A binder at this site on the bacterial hydroxyacylglutathione hydrolase GloC has to satisfy mixed chemistry. The surface is built largely from loops, where exposed phenylalanines and a proline lie among acidic side chains, arginines and open backbone groups. Covering the greasy parts risks cutting their polar neighbors off from water.

Target sequence: MLQIKSFVFNPFSQNTYVVFNDNKDAYIIDPGNFSDEETAVLEKFISDNQLKVQHILLTHAHIDHVLGLQKASDKYKVPVLMHPIEQEILDRNPMDANRFGFFFKPFEGKISYVKEDEILSLGKDEFKIIHIPGHSPGSIAFYNETQKFMISGDVLFEGSIGRTDLYKGDHDQLISNIKSKLFVLDAETKVYSGHGNPTTIGFEKNYSPYF

Starting minibinder, 71 residues: MEIEIVDVNFVYEAAIKKEPYAFFDEDGNAYALKGGKVEVYDRNAKKLDEFDAEDIKKRVPKDKKFKAVRQ

Predicted structure:
């Protein structure tokens, strides 16, 4: 049975997730740990629960979702999985950090690409890759159908959607993809987003002001 | 992307209303709004300070400016 631990990290209040099974195999998803204190909190959780990190997953590569990426890659020595189109977004982050006035070094580590409809396995537990461009060009969700949840990044929020005014954002594309790819899923599907509280597909389909 | 320049009053209101902003001063120090507290980090992510959000106007110079970024 999969468990989900969330952490709120960095000045953007970004949600980092650790997803793990009964065998202690784990994913780190969107490592946004910024300070040494935040990094210690994440690493202590992993060590105290004896978790075996298998991969680092990115829903997308906007800077707040990758502030801890290098540290996690160096510590756990596993590949980073993301959509190939998102590589450009990852590569832009040193420039974006500079605009905010802080330092971000280009990521150096193993990246393996995942694409729409691909299945990731964490032991017997499976995640389907859903590609939902609009907030960023390579935004993906990690969907577990059996337990009815997804880790979706900045696509769908409680009462809102991801902004689309950033580089290669597209509002109509985001709206269309949410309708065609997410609103067709089981209404009880829990949405663990990149910011804020979780929501459900059914709640957003019926009550979101964006739909 | 346009970065809005805001003052201490804007930062205070965002903190009290729990709005999803990140703030950076002219030196690149980040003011992170976390659960009724403000945590201050330098541009290398070293923690400089921590105080209650209610104390923002008392702790932060009135004329200080911030780059406000909404995620």
């Amino acid at each position: 049975m999969l468990q989900i631990k969330s952490f709120v990290f960095n000045p953007f209040s970004q949600n980092t997730y650790v997803v793990f099974n009964d065998n202690k195999d784990a994913y780190i998803i969107d490592p946004g740990n910024f300070s040494d204190e935040e990094t210690a909190v994440l690493e202590k959780f992993i060590s105290d629960n004896q978790l075996k990190v298998q991969h680092i997953l990115l829903t997308h590569a906007h800077i707040d979702h990758v502030l801890g990426l290098q540290k996690a890659s160096d510590k756990y020595k596993v590949p980073v999985l993301m959509h190939p189109i998102e590589q450009e977004i990852l590569d832009r982050n040193p420039m974006d950090a500079n605009r905010f006035g802080f330092f971000f070094k280009p990521f150096e580590g193993k990246i393996s690409y995942v694409k729409e409809d691909e299945i990731l396995s964490l032991g017997k537990d499976e995640f389907k890759i859903i590609h939902i461009p609009g907030h960023s060009p390579g935004s993906i969700a990690f969907y577990n159908e059996t337990q009815k949840f997804m880790i979706s990044g900045d696509v769908l929020f409680e009462g809102s959607i991801g902004r689309t005014d950033l580089y290669k954002g597209d509002h109509d594309q985001l709206i269309s993809n949410i309708k065609s790819k997410l609103f067709v899923l089981d209404a009880e599907t829990k949405v663990y987003s990149g910011h804020g509280n979780p929501t459900t597909i059914g709640f957003e389909k019926n009550y979101s002001p964006y739909f | 992307m346009e970065i809005e320049i805001v003052d201490v009053n804007f930062v205070y209101e965002a903190a009290i209303k729990k709005e999803p902003y990140a703030f950076f001063d002219e030196d690149g120090n980040a003011y992170a709004l976390k659960g009724g507290k403000v945590e201050v980090y330098d541009r290398n992510a070293k923690k400089l300070d921590e105080f209650d959000a209610e104390d923002i106007k008392k702790r932060v110079p009135k004329d200080k400016k911030f780059k406000a970024v909404r995620q």

All structures and binding outcomes here were computed, and none was measured. Each candidate was made from the reference, meaning the best design up to that point, and compared with it.

## Candidate 1

M1A+G28D+A45T was predicted to impair binding. Binder M1 had rested against target F100 and L166, and alanine kept only the backbone hydrogen bond to target R99. Binder D28 settled against target G101, while T45 still met target F34. The lost methionine contacts were a plausible cost, though that edit was not tested alone.

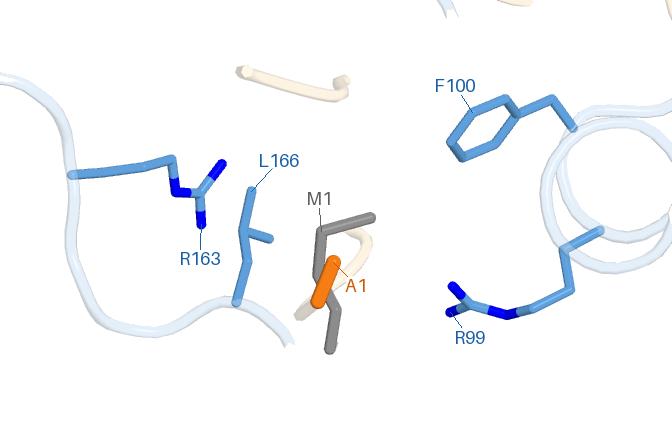
M1A beside target R99, F100 and L166, with the old side chain gray, the new one orange and target residues blue. The close-ups each come from a single predicted structure, whose polar contacts are dashed; the discussion ignores those that don't recur across predictions.

## Candidate 2

K47Q+K67H was predicted to be harmless but brought no gain, so the reference stayed. Binder position 67 traded a hydrogen bond to the backbone of target R99 for contact with target F100, and position 47 still only grazed target E37. Gains and losses elsewhere may have balanced out.

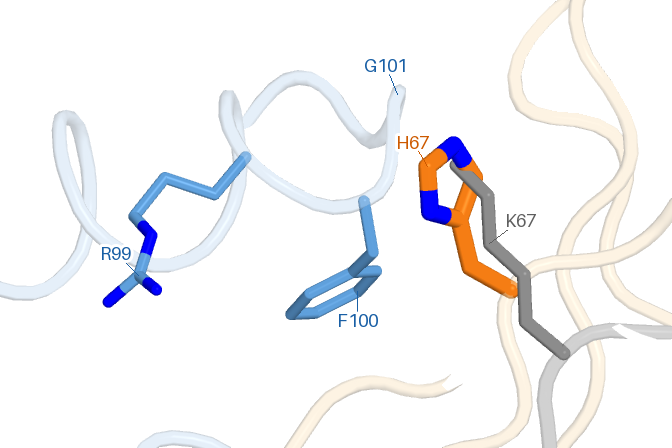
K67H near target R99, F100 and G101.

## Candidate 3

Y41M+R43K+R70Y was computed to be unfavorable. On the binder's fourth strand, methionine kept the tyrosine's contact with target F34 but exchanged target S35 for P11. Binder K43 held target F102 and lost F103, while Y70 retained the backbone hydrogen bond to target R163. The flat groups of the original tyrosine and arginine may have suited these phenylalanines better.

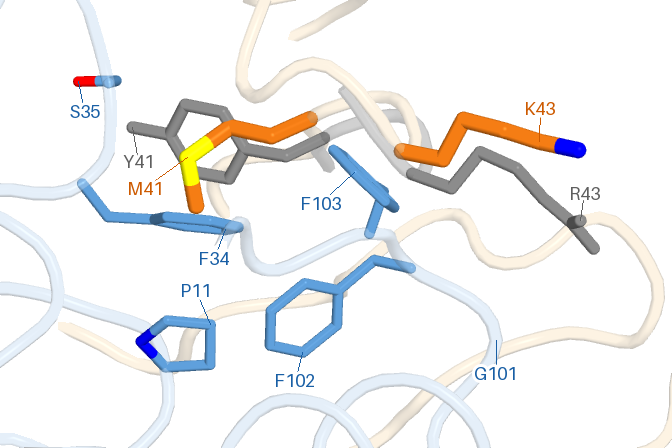
Y41M and R43K with target P11, F34, S35, F102 and F103.

## Candidate 4

The pair I3E+K34Y was predicted to be harmful. The binder could no longer be placed reliably, leaving only the old contacts as a guide. Binder I3 had lain against target R99 and F100, and K34 had formed a salt bridge with target E38. Either a new charge beside an aromatic ring or the removal of that bridge could have been responsible.

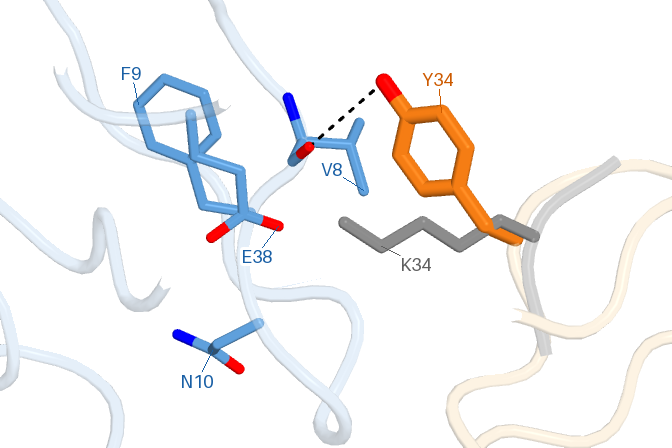
K34Y near target V8, F9, N10 and E38.

## Candidate 5

M1W+A22Y was computed to be strongly unfavorable, and no dependable binding geometry emerged. Binder A22, on the second strand, had fitted against target P11 and F12, where a tyrosine probably lacked room. Tryptophan at the binder's N-terminus may also have crowded target F100 and L166.

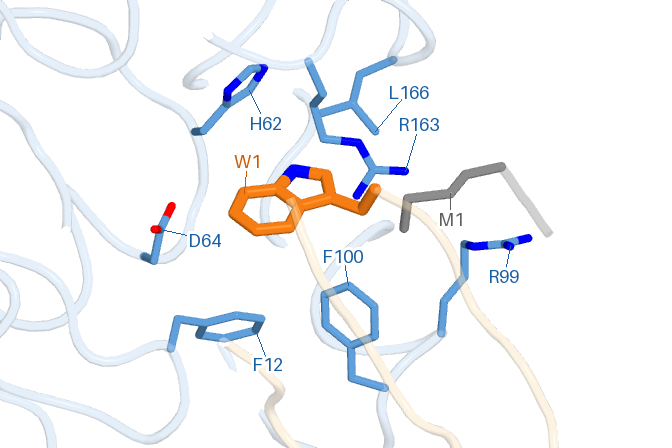
M1W, laid onto the earlier design's pose, among target F12, R99, F100 and L166.

## Candidate 6

K34R+Q71I was predicted to improve binding, and both edits entered the reference. Binder R34 kept the salt bridge with target E38 and added hydrogen bonds to target S13 and the backbone of N10, as a guanidinium group can donate in several directions. At the binder's C-terminus, I71 stayed on target F12 and exchanged target D64 for H195. Richer hydrogen bonding and better nonpolar cover could both have contributed.

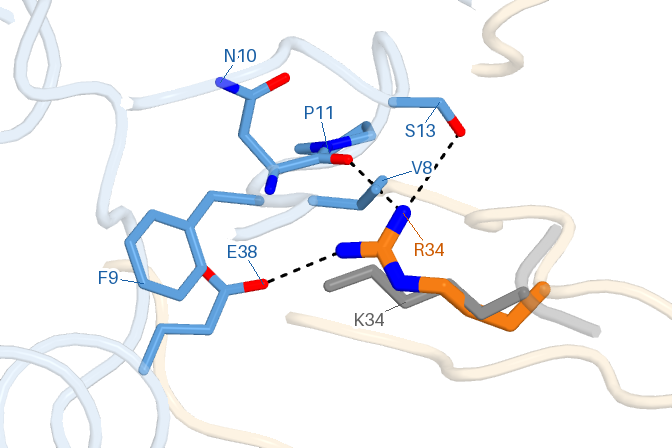
K34R with target N10, S13 and E38.

## Candidate 7

L33A+R34E+N44A+K47A was predicted to be very harmful. The complex could not be modelled with confidence. Binder L33 and N44 had made only glancing contacts, but R34 and K47 had paired with target E38 and E37, respectively. Removing those positive charges and pointing a glutamate toward the acidic patch was the likeliest cause.

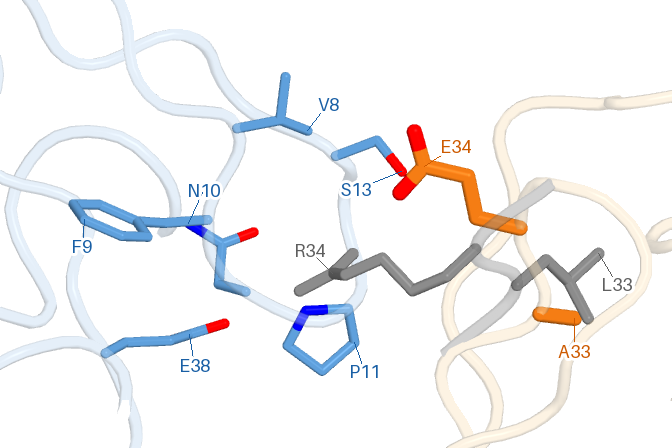
R34E and L33A near target N10, S13 and E38.

## Candidate 8

K18G+E19R+K47F was computed to be favorable and became the reference. Binder loop positions 18 and 19 had no lasting contact with the target before or after, and F47 gave up the salt bridge to target E37. Elsewhere, binder F24 reached target P11, and R70 lay against target R163 despite their like charges. The contacts at the edited positions did not explain the gain.

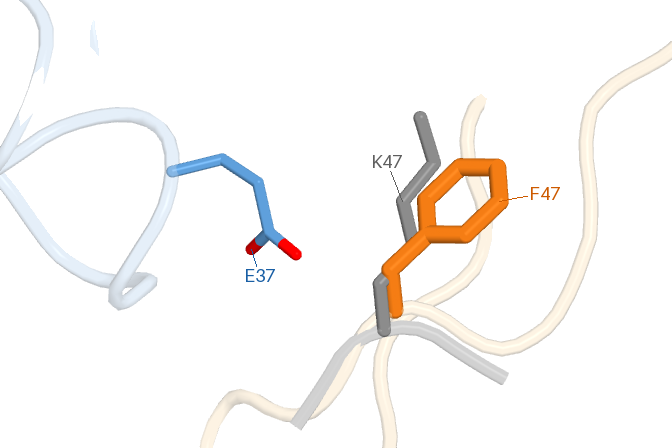
K47F beside target E37.

## Candidate 9

Together, Y21L+R43K+R70L+I71L were predicted to impair binding severely. Binder L70 lost the arginine's salt bridge to target D165 and its backbone hydrogen bond to target R163. Binder L71 kept target F12 but shifted from H195 to D64, and K43 loosened from target F102 and F103. Position 21 remained peripheral. With binder F24 and A30 also leaving target P11, the damage appeared to extend across the interface.

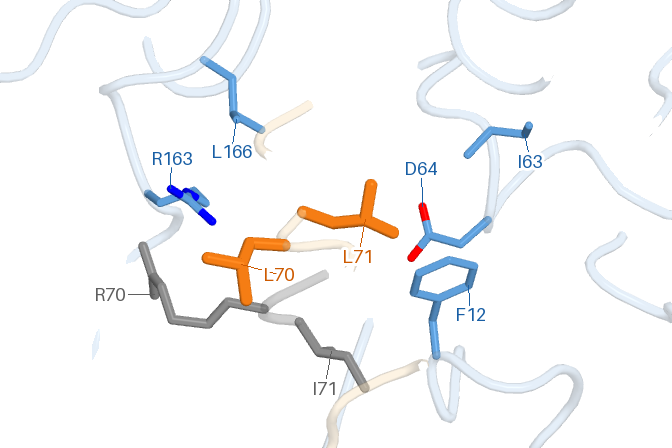
I71L and R70L near target F12, D64, R163 and L166, with the old binder laid onto the new pose.

## Candidate 10

R43E+I71V was computed to be unfavorable. Glutamate only brushed target F102 and F103, which binder R43 had leaned against. Valine preserved the contacts with target F12 and H195, although neighboring binder R70 lost its salt bridge to target D165. A short acidic side chain was probably poor cover for aromatic rings, but the smaller terminal residue may have mattered too.

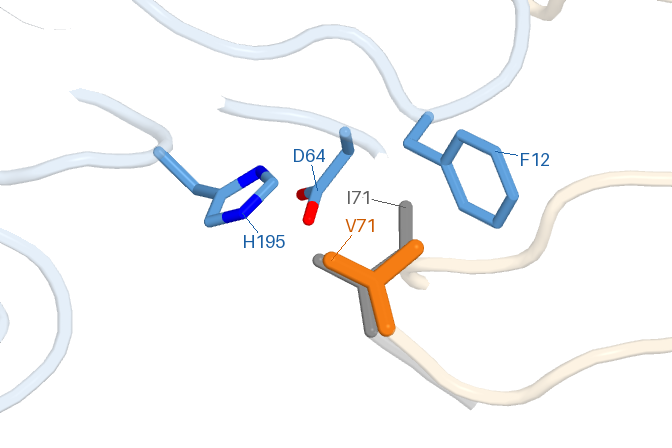
I71V with target F12, D64 and H195.

## Candidate 11

A22Y+R34L+N44M was predicted to be highly harmful and left the binder's placement uncertain. Leucine could not reproduce the polar bonds from binder R34 to target N10, S13 and E38, and tyrosine again put bulk where binder A22 had met target P11 and F12. Either seemed a likelier cause than replacing binder N44 beside target F103.

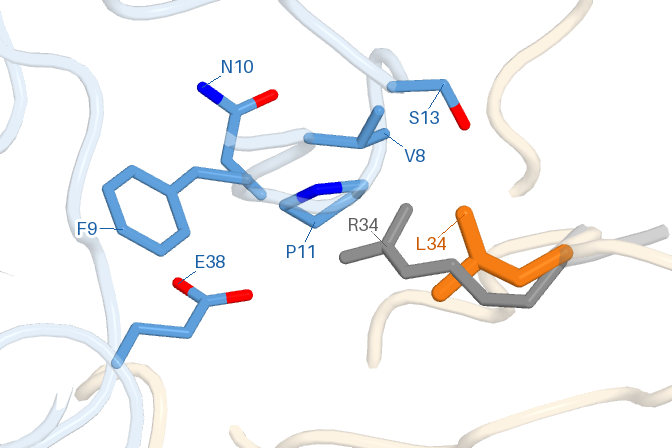
R34L, laid onto the earlier design's pose, near target N10, S13 and E38.

## Candidate 12

I3M+F24N+A45Y+R70H was computed to be very unfavorable, with no trustworthy model of the complex. Binder F24 had nested among target P11, F12, F100 and F102, a hydrophobic cluster that a small polar asparagine would be expected to fill badly. The candidate also removed the arginine paired with target D165, added bulk beside target F34 and altered the residue next to target F100, so the cause could not be isolated.

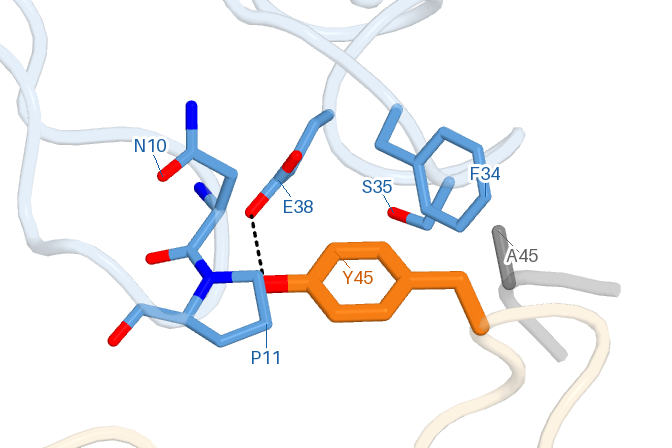
A45Y near target P11, F34 and S35.

## Candidate 13

D63Y+I71E was predicted to impair binding greatly. Binder position 63 stayed clear of the target, which pointed to the terminal edit. Binder E71 left target F12 and brought its carboxylate close to target D64 and D154, presumably replacing hydrophobic contact with repulsion. The hydrogen bonds from binder L33 and R34 to target S13 also disappeared.

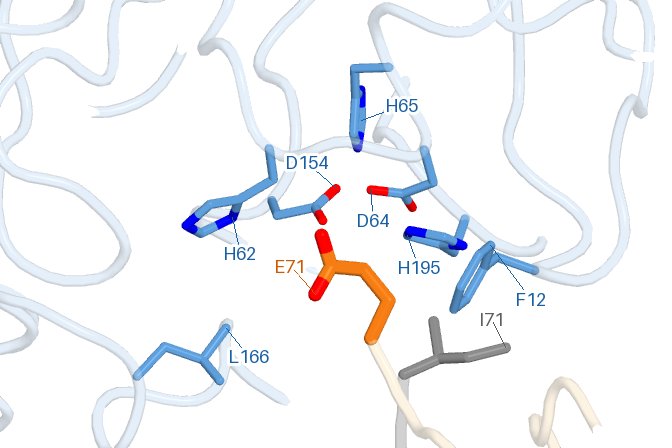
I71E among target F12, D64, D154 and H195.

## Candidate 14

The combination F24I+A30I+A32Q+Y41S was predicted to be severely harmful. No reliable docked structure was obtained. All the edits fell on the binder's sheet, enlarging the alanines that had faced target P11 and removing the rings that had met the target's F12 cluster and F34. The sheet probably no longer matched the shape of the target loops.

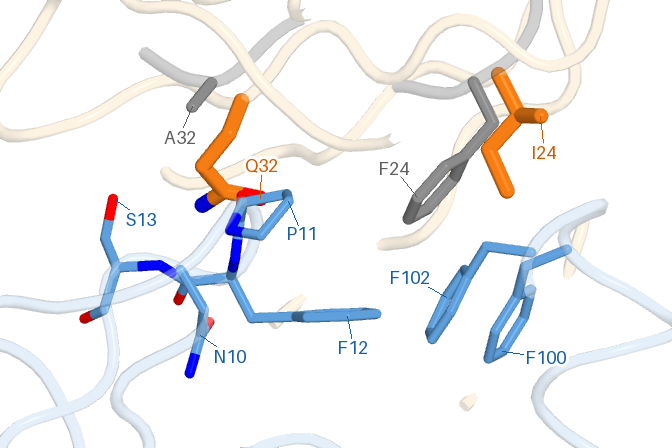
F24I and A32Q, laid onto the earlier design's pose, with target P11, F12, F100 and F102.

## Candidate 15

L33P+R34K+F47K was computed to be unfavorable. Binder K34 kept the salt bridge to target E38 but lost the hydrogen bonds to target N10 and S13, suggesting that arginine offered more than charge. Proline, which lacks an amide hydrogen and fits strands poorly, lost the backbone bond from binder position 33 to target S13. Restoring binder K47 did not restore its bridge to target E37.

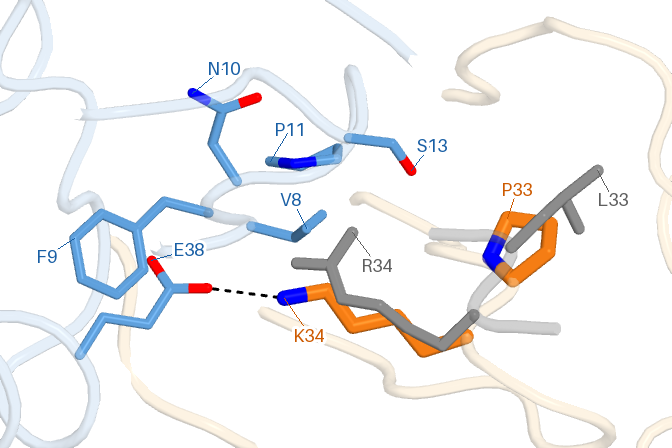
R34K and L33P beside target N10, S13 and E38.

## Candidate 16

V8T+Y12K+A30S+E39I was predicted to be helpful, and the whole set was carried forward. Only binder S30 touched the target steadily, meeting P11 as alanine had. Binder helix positions 8 and 12 and strand position 39 stayed out of contact. Elsewhere, binder R34 reached target V8, and K46 formed a salt bridge with target D36. Making the binder less negative may have helped near the acidic patch, but any such effect was indirect.

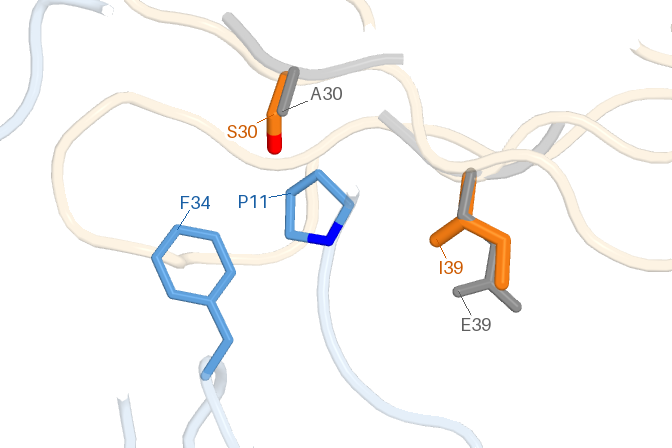
A30S and E39I with target P11 and F34.

## Candidate 17

A32K+R70I was computed to be strongly unfavorable. Binder K32 gained bonds to target E38 and the backbone of V8, yet its neighbors L33 and R34 lost their respective contacts with target S13 and V8. Binder I70 kept the backbone bond to target R163 but gave up the salt bridge to D165. The lysine's new contacts apparently could not offset a disturbed strand and the missing arginine.

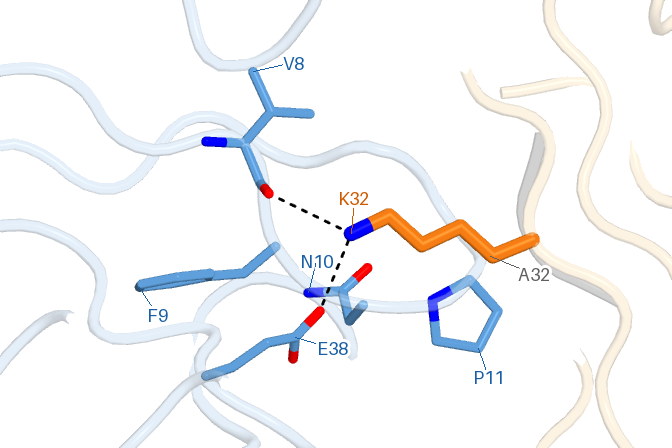
A32K among target V8, N10, P11 and E38.

## Candidate 18

I3L+I71K was predicted to impair binding. Binder L3 still met target F100, and K71 retained target F12 and H195 while adding a hydrogen bond to the F12 backbone. However, binder R70 lost its salt bridge to target D165. That loss, or the cost of partly burying a charge, may have outweighed the new bond.

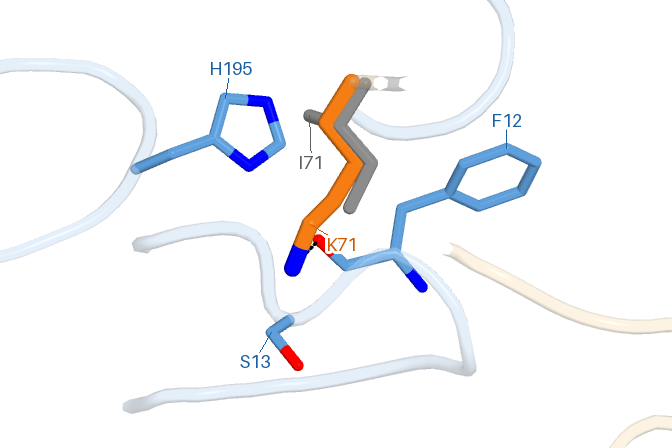
I71K beside target F12, S13 and H195.

## The resulting design

Candidate 16 was the best design overall and was predicted to bind far better than the start, with a confidently modelled interface. It carried K34R+Q71I, K18G+E19R+K47F and V8T+Y12K+A30S+E39I.

Final sequence: MEIEIVDTNFVKEAAIKGRPYAFFDEDGNSYALRGGKVIVYDRNAKFLDEFDAEDIKKRVPKDKKFKAVRI

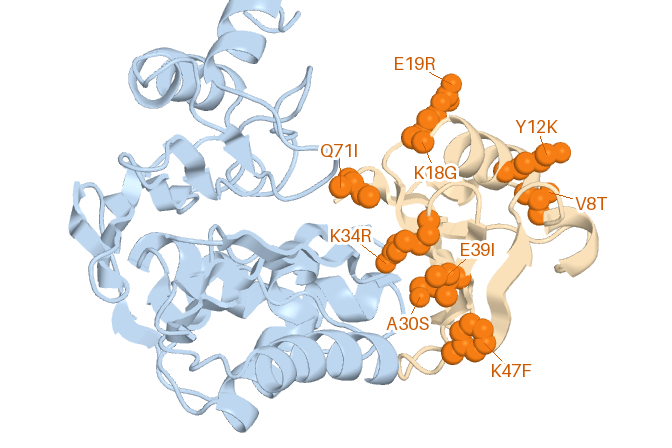
The whole final complex, with the target pale blue, the binder pale orange and side chains that differ from the start as orange spheres.

Because edits always came in groups, the preferences at single positions remained inferences. The predictions favored a sheet fitted closely around target P11 and F12, with an aromatic binder F24 reaching target F100 and F102 and small residues at binder positions 22, 30 and 32. Around this center, nonpolar binder M1, I3 and V69 covered target F100, and binder Y41 covered target F34.

At the polar edges, the predictions favored arginine at binder position 34, linking target N10, S13 and E38, next to a residue at 33 whose backbone was free to bond with target S13. They also favored arginine at binder position 70 for target D165 and isoleucine at 71 for target F12 and H195. Every candidate that replaced binder R43 or R70 fared worse in the predictions.

The changes to avoid, on this evidence, were bulk at binder positions 22 and 32, loss of the rings at 24 and 41, proline at 33, an acidic or uncharged residue at 34, and a charged side chain at 71, especially a negative one facing target D64 and D154.